Side-chain swaps in a minibinder against a glycosyl transferase family protein

Target sequence: MTAAREPLSVVVTSFNSAATLDACLRGVRWADEIVVLDSGSTDATTAIAAHYGARVHVQPFAGYSAQKQAAIDLASHRWVLLLDSDESLDEAAAAPLQQALRAPTHVAYQLWRREWQFWRWQSGRARLNHYVRLFDRQHARMSGHAVHEEVCVDGSVGVLDVTIDHHGERDIAGRVAKADRYSSLQLGDLARRRVRWLHLRMVAYPTVAFLRFYLLRGHWRSGWAGFIAARIHAFYAFLKYAKLYESRRQRPNQ

Starting binder sequence: MPDEIFAQHGYSPLDVLLDADDPEARRILEEFARQYPDPEDFRRNMFEAWIDPPADDPFAYSSQ

Backbone model:
């Protein structure tokens, strides 16, 4: 006789995710509901979602935070597991997730995430990122940030020993392109702030970022892949302030 | 979580310390000091907020 658990809605946002969505949904097919909010895919994304019995809705992309909130609002159940369409859970994750749902002691739970790093997974012995992904949507909602969306929780937050696999950028070129793109996206916010010491930031912040990621966060445990990843983080830090400096010289802001 | 204060506003702990004349940075620092009035807790939680993925980590969030 299995103890009752809270019903679960898995919510996923998607756009042209045919390469990763099968792995995403396979690990969560035990859920009571799967909701896929699609931004107008032209590949097999929605057909893959339908194969898993997902409720598929199509809506133009309104931003990362807004799209995820819309997906959460479509859920039928109080308890939600939020996944990106390029993320997957091993089938062994079902047991600890279901156990948390039998007797929730928090209104939200953080999961760990390991990154694909070019030719290998990030070492599990590194200091992994963690994200609120399992929550009671009556006590949680998305933030309004343009690129750094997160779940804001009103209540206690626990941690589950569950690791998400993030099938992010396939290679170094993709990771560098993202650093370039996101440093430009950040520029609007940075330009509105009173950011001082730009020469110091261009010189020092990349070094501080490298040491933080490579040494303190343990990227060195992932070998040469970790070294390259940390160098790309440092490059992002450089680009962000170099672009701000460029912008100020092209449009003096006093 | 200590990192959430900074991430919600797109600041790092270093930004807040360096940008003393930025009103939002000052407000964030003052709020953090109110949450962690004991100096040992302040130092420890500021370090945790810095080492975890803050708003200045573009690879910590969605890739699409």
């Amino acid at each position: 006789m299995t103890a009752a658990r809270e019903p679960l809605s898995v919510v996923v946002t998607s756009f042209n995710s045919a390469a990763t969505l099968d792995a995403c949904l396979r690990g969560v097919r035990w859920a009571d509901e799967i909701v896929v909010l699609d931004s107008g895919s032209t590949d097999a994304t929605t057909a893959i979602a339908a194969h898993y019995g997902a409720r598929v809705h199509v809506q133009p992309f309104a931003g990362y935070s807004a799209q995820k909130q819309a997906a959460i609002d479509l859920a039928s159940h109080r308890w939600v597991l939020l996944l990106d369409s390029d993320e997957s859970l091993d089938e062994a994750a079902a047991a600890p997730l279901q156990q948390a749902l039998r007797a929730p002691t928090h209104v939200a739970y953080q999961l760990w995430r390991r990154e694909w790093q070019f030719w290998r997974w990030q070492s599990g012995r590194a200091r992994l990122n963690h994200y609120v992904r399992l929550f009671d949507r009556q006590h949680a909602r998305m933030s309004g940030h343009a690129v750094h969306e997160e779940v804001c929780v009103d209540g206690s937050v626990g941690v589950l020993d569950v690791t998400i696999d993030h099938h992010g950028e396939r290679d170094i070129a993709g990771r560098v392109a993202k650093a370039d793109r996101y440093s430009s996206l950040q520029l609007g916010d940075l330009a509105r702030r009173r950011v001082r010491w730009l020469h110091l930031r261009m010189v020092a912040y990349p070094t501080v970022a490298f040491l933080r990621f490579y040494l303190l966060r343990g990227h060195w445990r992932s070998g040469w892949a970790g070294f390259i990843a940390a160098r790309i983080h440092a490059f992002y830090a450089f680009l962000k302030y170099a672009k701000l400096y460029e912008s100020r010289r092209q449009r003096p802001n006093q | 979580m200590p990192d959430e204060i900074f991430a919600q506003h797109g600041y790092s702990p270093l930004d807040v310390l360096l940008d003393a004349d930025d009103p939002e940075a000052r407000r964030i620092l003052e709020e953090f000091a109110r949450q962690y009035p004991d100096p040992e807790d302040f130092r420890r939680n500021m370090f945790e907020a810095w080492i975890d993925p803050p708003a200045d980590d573009p690879f910590a969030y969605s890739s699409q």

All structures described here, and every gain, loss or lack of change in binding, are computational estimates rather than measurements.

(1) The starting binder is the template, the design each variant is built from and compared with. The swaps are Y to V at position 11 and D to N at position 19, and the predicted effect on binding is unfavorable. Binder Y11 rests against target R193, which the shorter valine hardly reaches. Binder D19 forms a salt bridge with target R201 and a hydrogen bond to the R196 backbone, and the uncharged asparagine keeps neither. Either loss could contribute, and the template stays.

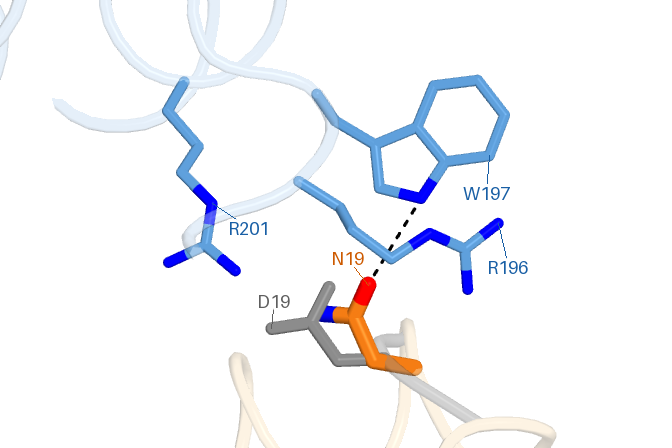
D to N at position 19 near target R196, W197 and R201, with the old binder laid onto the new pose; close-ups show old side chains in gray, new ones in orange and target residues in blue. Throughout, dashed lines are the polar contacts of just the one model drawn; some don't hold up in repeat predictions, and the text doesn't count them.

(2) With Y to L at position 11, P to T at position 58 and S to A at position 62, the modelled complex seems more loosely bound. Leucine preserves the contact with target R193, but threonine gives up the proline's packing against target Y182 and Y236. Alanine lacks the hydroxyl through which binder S62 bonds to target K68 and D84. The pose shifts, plausibly because the binder's C-terminal loop loses these anchors. The swaps are dropped.

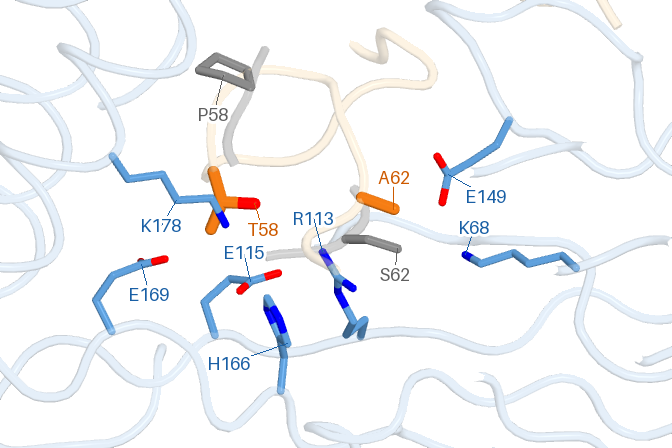
The swaps at positions 58 and 62, with target K68, E115, E169 and K178.

(3) For L to F at position 18 and W to F at position 50, predicted binding holds about steady. Binder F18 extends the leucine's contacts with target R201 and Y205 to W197 and L200. Binder F50 still meets target V208 and R212 but no longer L216. Hydrophobic gains may offset losses, which include the hydrogen bond from binder D15 to target Y241. The template is retained.

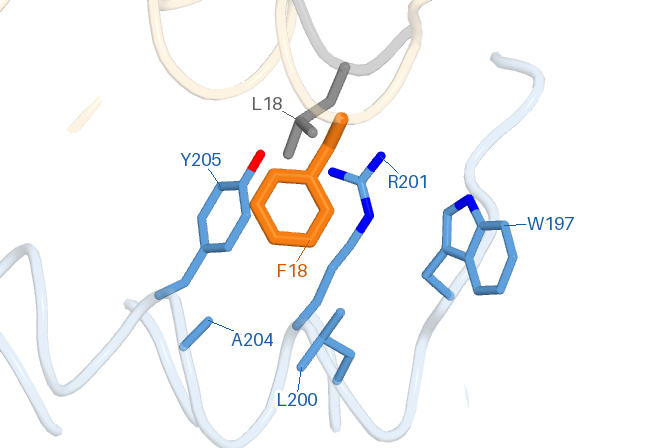
L to F at position 18, with target W197, L200, R201 and Y205.

(4) Swapping I to W at position 51 and F to H at position 59 gives what is expected to be a much worse binder. Tryptophan keeps the isoleucine's contact with target L216 but loses R127 and R217. Binder F59 lies among target A179, I232, H233 and the long side chains of R175 and K178, a pocket that the more polar histidine vacates. Both losses probably matter, and neither swap is kept.

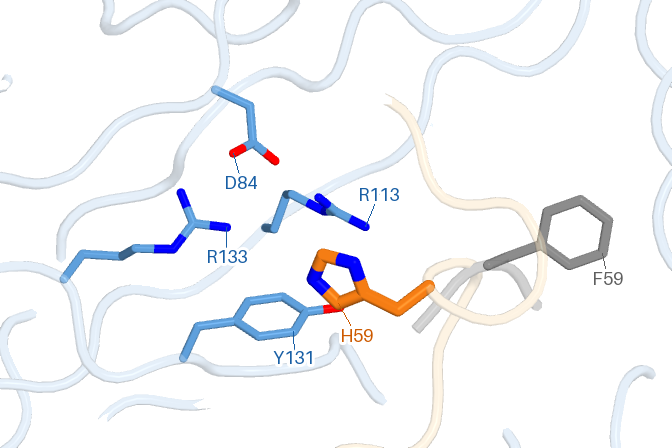
F to H at position 59 near target R113 and Y131, with the old binder laid onto the new pose.

(5) The swaps are A to F at position 7, L to Q at position 18 and F to L at position 59, and the predicted effect is strongly unfavorable. No reliable pose emerges, so the new contacts are unknown. In the template, which stays, binder A7 only grazes target E150, while L18 and F59 make hydrophobic contacts. A polar glutamine may suit the surface at target Y205 poorly, but the cause is unresolved.

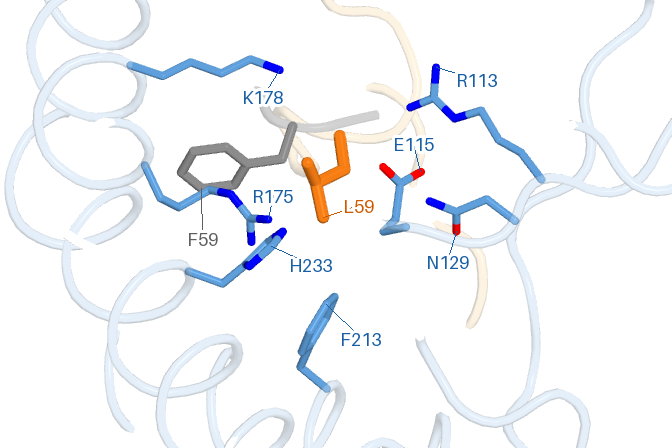
F to L at position 59, with target R113, R175, K178 and H233.

(6) With D to S at position 15, D to G at position 19 and E to Y at position 48, the complex is predicted to be far more loosely bound. The binder cannot be placed with confidence. In the template, D15 pairs with target R193 and R201, D19 with R201, and E48 with R127. Removing these acids together plausibly costs too much attraction to an arginine-rich surface. The variant is discarded.

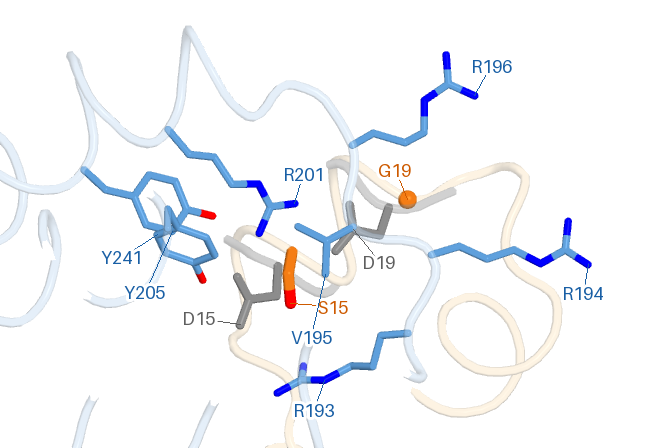
The swaps at positions 15 and 19 near target R193, R196 and R201, with the variant laid onto the earlier pose.

(7) For I to F at position 51, D to N at position 52 and F to L at position 59, predicted binding deteriorates. Binder F51, like the earlier tryptophan, retains only target L216. Binder N52 trades salt bridges with target R127 and R217 for a hydrogen bond to R127. Binder L59 still finds packing, against target R175, A179, Y182 and Y236, so the damage may lie more around positions 51 and 52. The template stands.

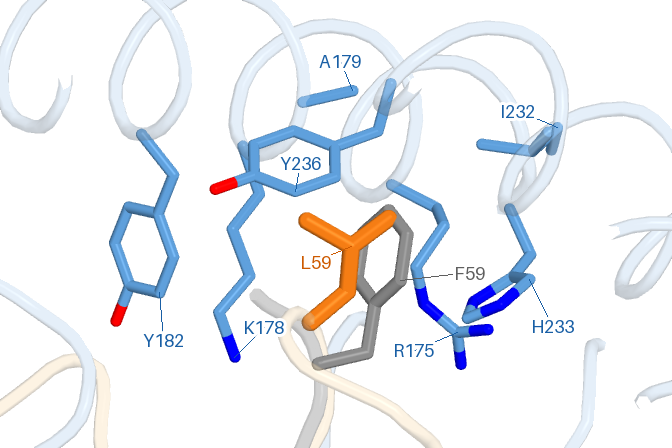
F to L at position 59, with target R175, A179, Y182 and Y236.

(8) Swapping D to Y at position 3 and I to L at position 51 gives a probably better binder, according to the prediction. Neither residue at position 3 contacts the target consistently. Binder L51 preserves the isoleucine's contacts with target R127, L216 and R217 and adds a backbone hydrogen bond to R212. Leucine may fit this spot better, although salt bridges disappear elsewhere and the swaps cannot be credited separately. This variant becomes the template.

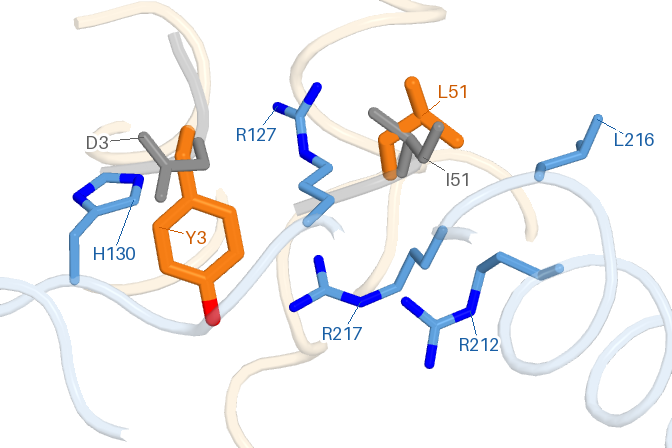
The swaps at positions 3 and 51, with target R127, R212, L216 and R217.

(9) The swaps are D to M at position 15 and L to H at position 18, and the computed effect on binding is strongly unfavorable. Methionine leans against target R193 but forfeits the aspartate's salt bridge with R201 and hydrogen bonds to Y205 and Y241. Histidine keeps the leucine's contact with target Y205 and adds a hydrogen bond there. The lost polar network is the likelier cause, and the template is unchanged.

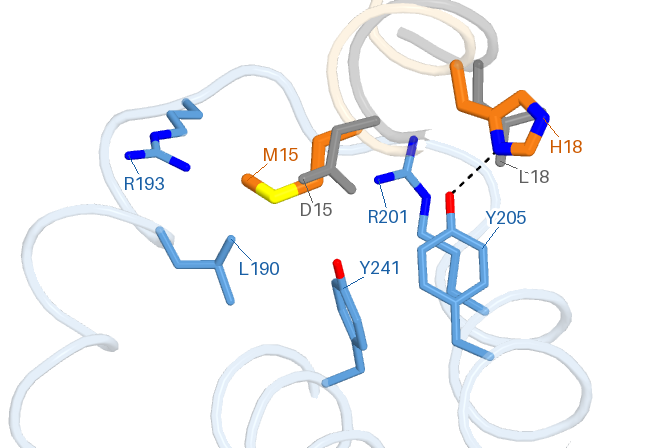
The swaps at positions 15 and 18, with target R193, R201, Y205 and Y241.

(10) With D to G at position 15, L to I at position 18 and D to S at position 52, the modelled complex seems much more loosely bound. Binder I18 still meets target Y205 and also reaches W197. Glycine, however, cannot replace the bonds of binder D15 and tends to destabilize helices, while serine loses the salt bridge from binder D52 to target R127. The missing acids again seem responsible, and the swaps are dropped.

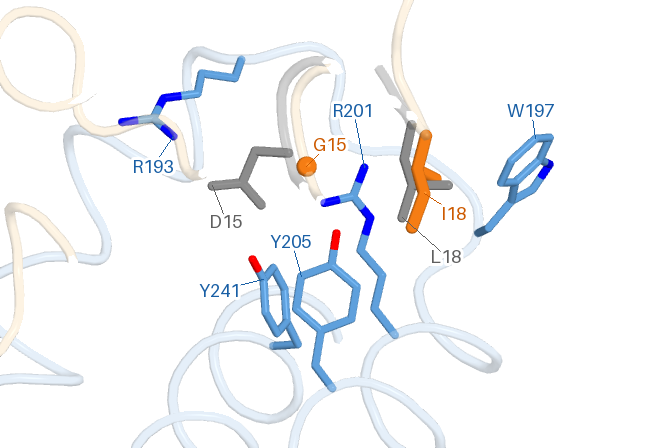
The swaps at positions 15 and 18, with target W197, R201, Y205 and Y241.

(11) For L to P at position 18, D to S at position 22 and E to Q at position 48, predicted binding deteriorates sharply. No dependable pose is found. Proline could distort the helix that holds binder L18 against target Y205. The other swaps remove acids that bond to target R194 and R127, so blame cannot be assigned. The template stays.

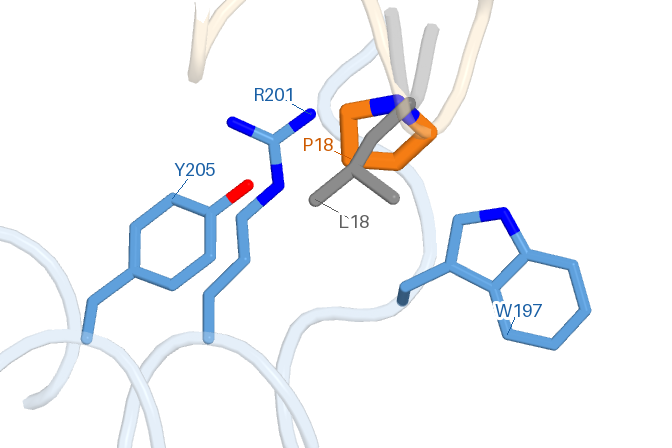
L to P at position 18, with target W197, R201 and Y205.

(12) Swapping D to N at position 52, D to P at position 56 and F to D at position 59 is expected to give a worse binder. Binder N52 touches target R127 without the former salt bridge. Binder P56 meets target H148, abandoning the aspartate's bonds to Y236 and K240. Binder D59 gains a salt bridge with target R175, which apparently cannot repay these losses and the phenylalanine's packing. None is kept.

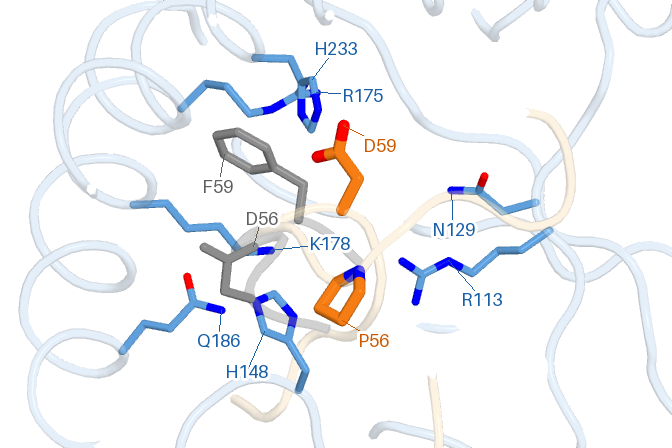
The swaps at positions 56 and 59, with target R113, H148, R175 and H233.

(13) The swaps are W to F at position 50 and P to D at position 53, and the predicted effect is favorable. Binder F50 stays against target V208 and R212, losing L216 but gaining a backbone hydrogen bond to R212. Binder D53 gives up the proline's contact with target N129 and only skims R212. Elsewhere, binder L14 reaches target V208 and D15 regains its salt bridge with R193. F50 also appears in neutral variant 3, so it cannot simply take the credit. Both swaps enter the template.

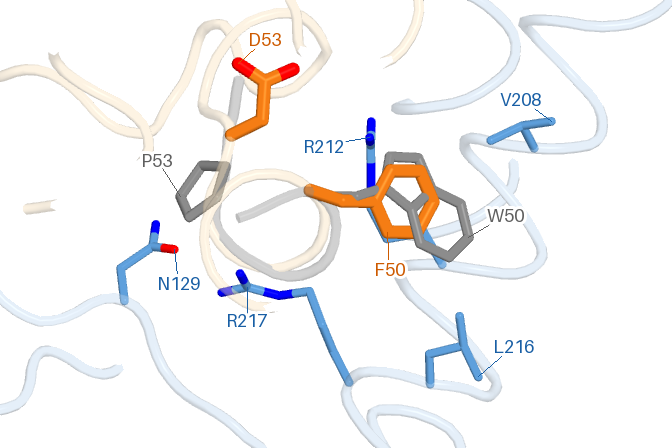
The swaps at positions 50 and 53, with target N129, V208, R212 and L216.

(14) With Y to L at position 3, E to S at position 4 and Q to L at position 64, the modelled complex seems about as tightly bound. Binder L3 touches target E150, as the tyrosine now does, and S4 removes a negative charge from beside that glutamate. Binder L64 keeps the glutamine's contact with target Y64 but loses target F15. These small changes near the chain ends may cancel, and the template is retained.

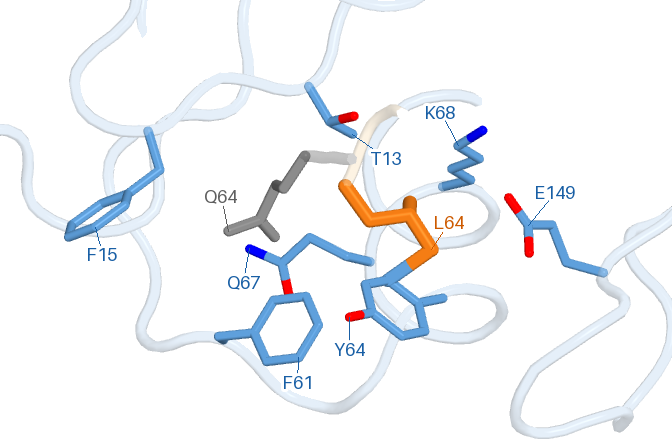
Q to L at position 64, with target F15 and Y64.

(15) For A to P at position 20, E to L at position 48 and F to M at position 59, predicted binding improves. Position 20 makes no lasting target contact, and position 48 only brushes target R127 before and after. Methionine keeps the contacts with target R113 and R175 while exchanging K178, I232 and H233 for G168 and E169. Its flexible, uncharged chain may suit this site, but no swap is isolated, and salt bridges also rearrange around binder D19. All three are carried forward.

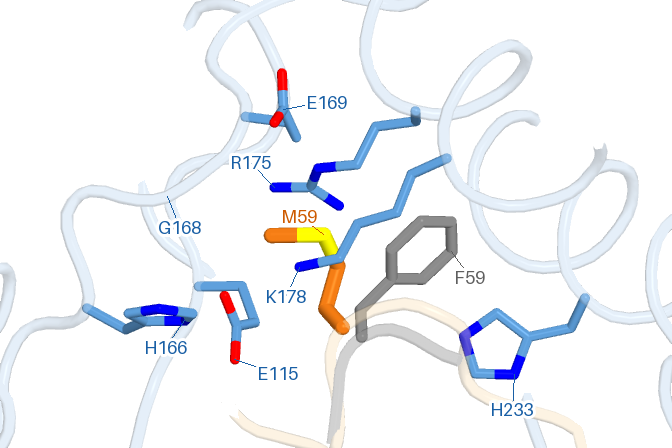
F to M at position 59, with target G168, E169, R175 and H233.

(16) Swapping D to R at position 22, L to H at position 51 and D to E at position 57 is expected to give a far worse binder. The pose is too uncertain to read. Arginine could be repelled by target R194, which binder D22 touches, and histidine may not reproduce the leucine's fit against target R127, L216 and R217. A longer acid might also disturb the hydrogen bond from binder D57 to target N129. The template stands.

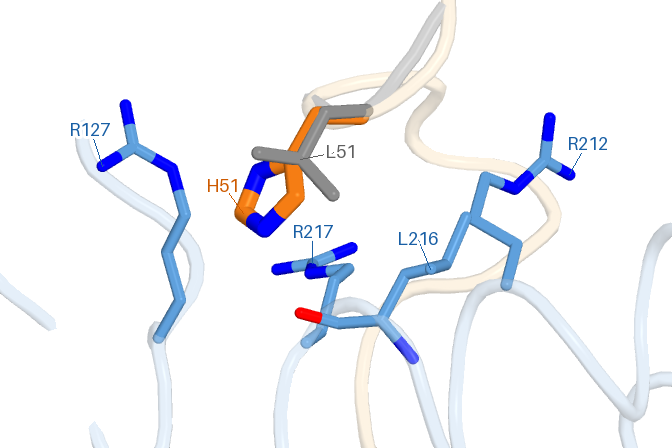
L to H at position 51 near target R127, L216 and R217, with the variant laid onto the earlier pose.

(17) The swaps are F to E at position 50 and A to E at position 60, and the predicted effect is strongly unfavorable. No trustworthy placement results. Glutamate at position 50 would put a charge against hydrophobic target V208 and L216. At position 60, its bulk might disrupt the alanine's backbone hydrogen bond to target Y131. Both swaps are dropped.

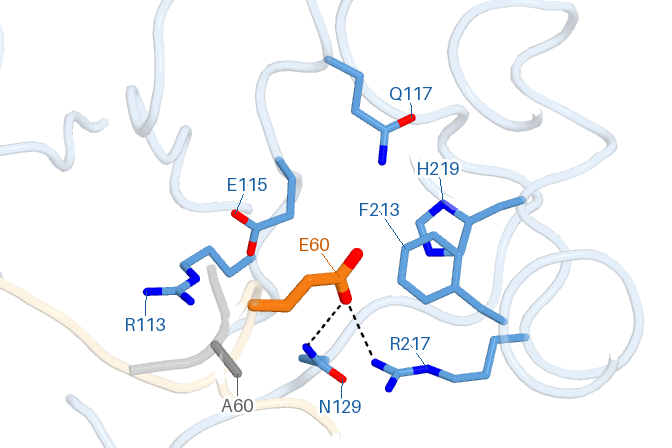
A to E at position 60, with target R113, E115 and N129.

(18) With F to V at position 50 and M to R at position 59, the modelled complex seems more loosely bound. Valine loses the ring's contacts with target V208 and L216 and scarcely reaches R212. Arginine forms salt bridges with target E115 and E169, which methionine cannot, but sits near the like charge of R175. Lost packing and repulsion may outweigh the new pairs. The template stays.

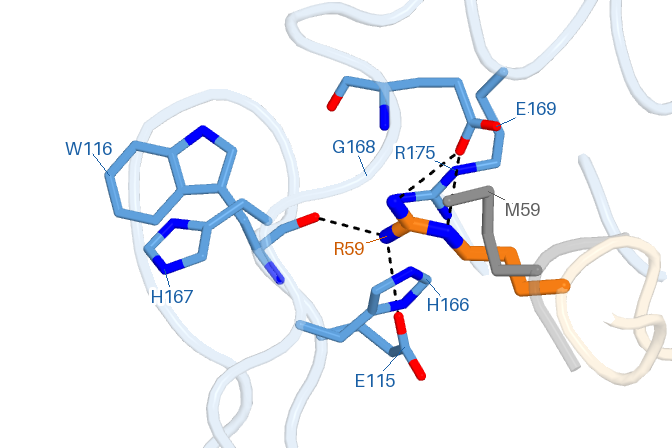
M to R at position 59, with target E115, E169 and R175.

The best design is variant 15, which carries Y3, P20, L48, F50, L51, D53 and M59. It is predicted to bind far better than the starting binder, with a confidently modelled interface.

Final binder sequence: MPYEIFAQHGYSPLDVLLDPDDPEARRILEEFARQYPDPEDFRRNMFLAFLDDPADDPMAYSSQ

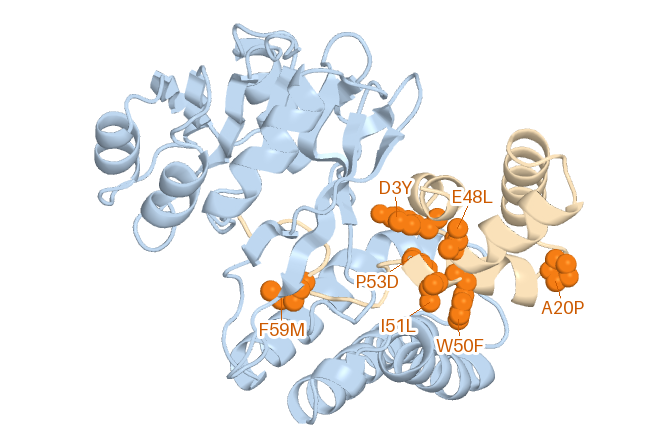
The final complex, with the target in pale blue, the binder in pale orange and the side chains that differ from the start as orange spheres.

The predictions favor acids facing the target's basic residues, with hydrophobic side chains beside them, though every variant combines swaps and single-position preferences remain inferences. Binder D15, paired with target R193 and R201, is the clearest case, since every variant replacing it fares far worse. Aspartate is also favored at position 19 near target R194 and R196, at 52 against R127, and at 56 against R212 and K240.

For packing, the predictions favor leucine or phenylalanine at binder position 18 against target Y205, an aromatic ring at 50 against V208 and R212, and leucine at 51 against L216. In the C-terminal loop, they favor P58 against target Y236, methionine or phenylalanine at 59 beside R175, a small residue at 60, and serine at 62 bonding to K68. They argue against removing the paired acids, placing proline at 18, introducing rings at 51, shrinking or charging position 50, and putting polar or charged side chains at 59.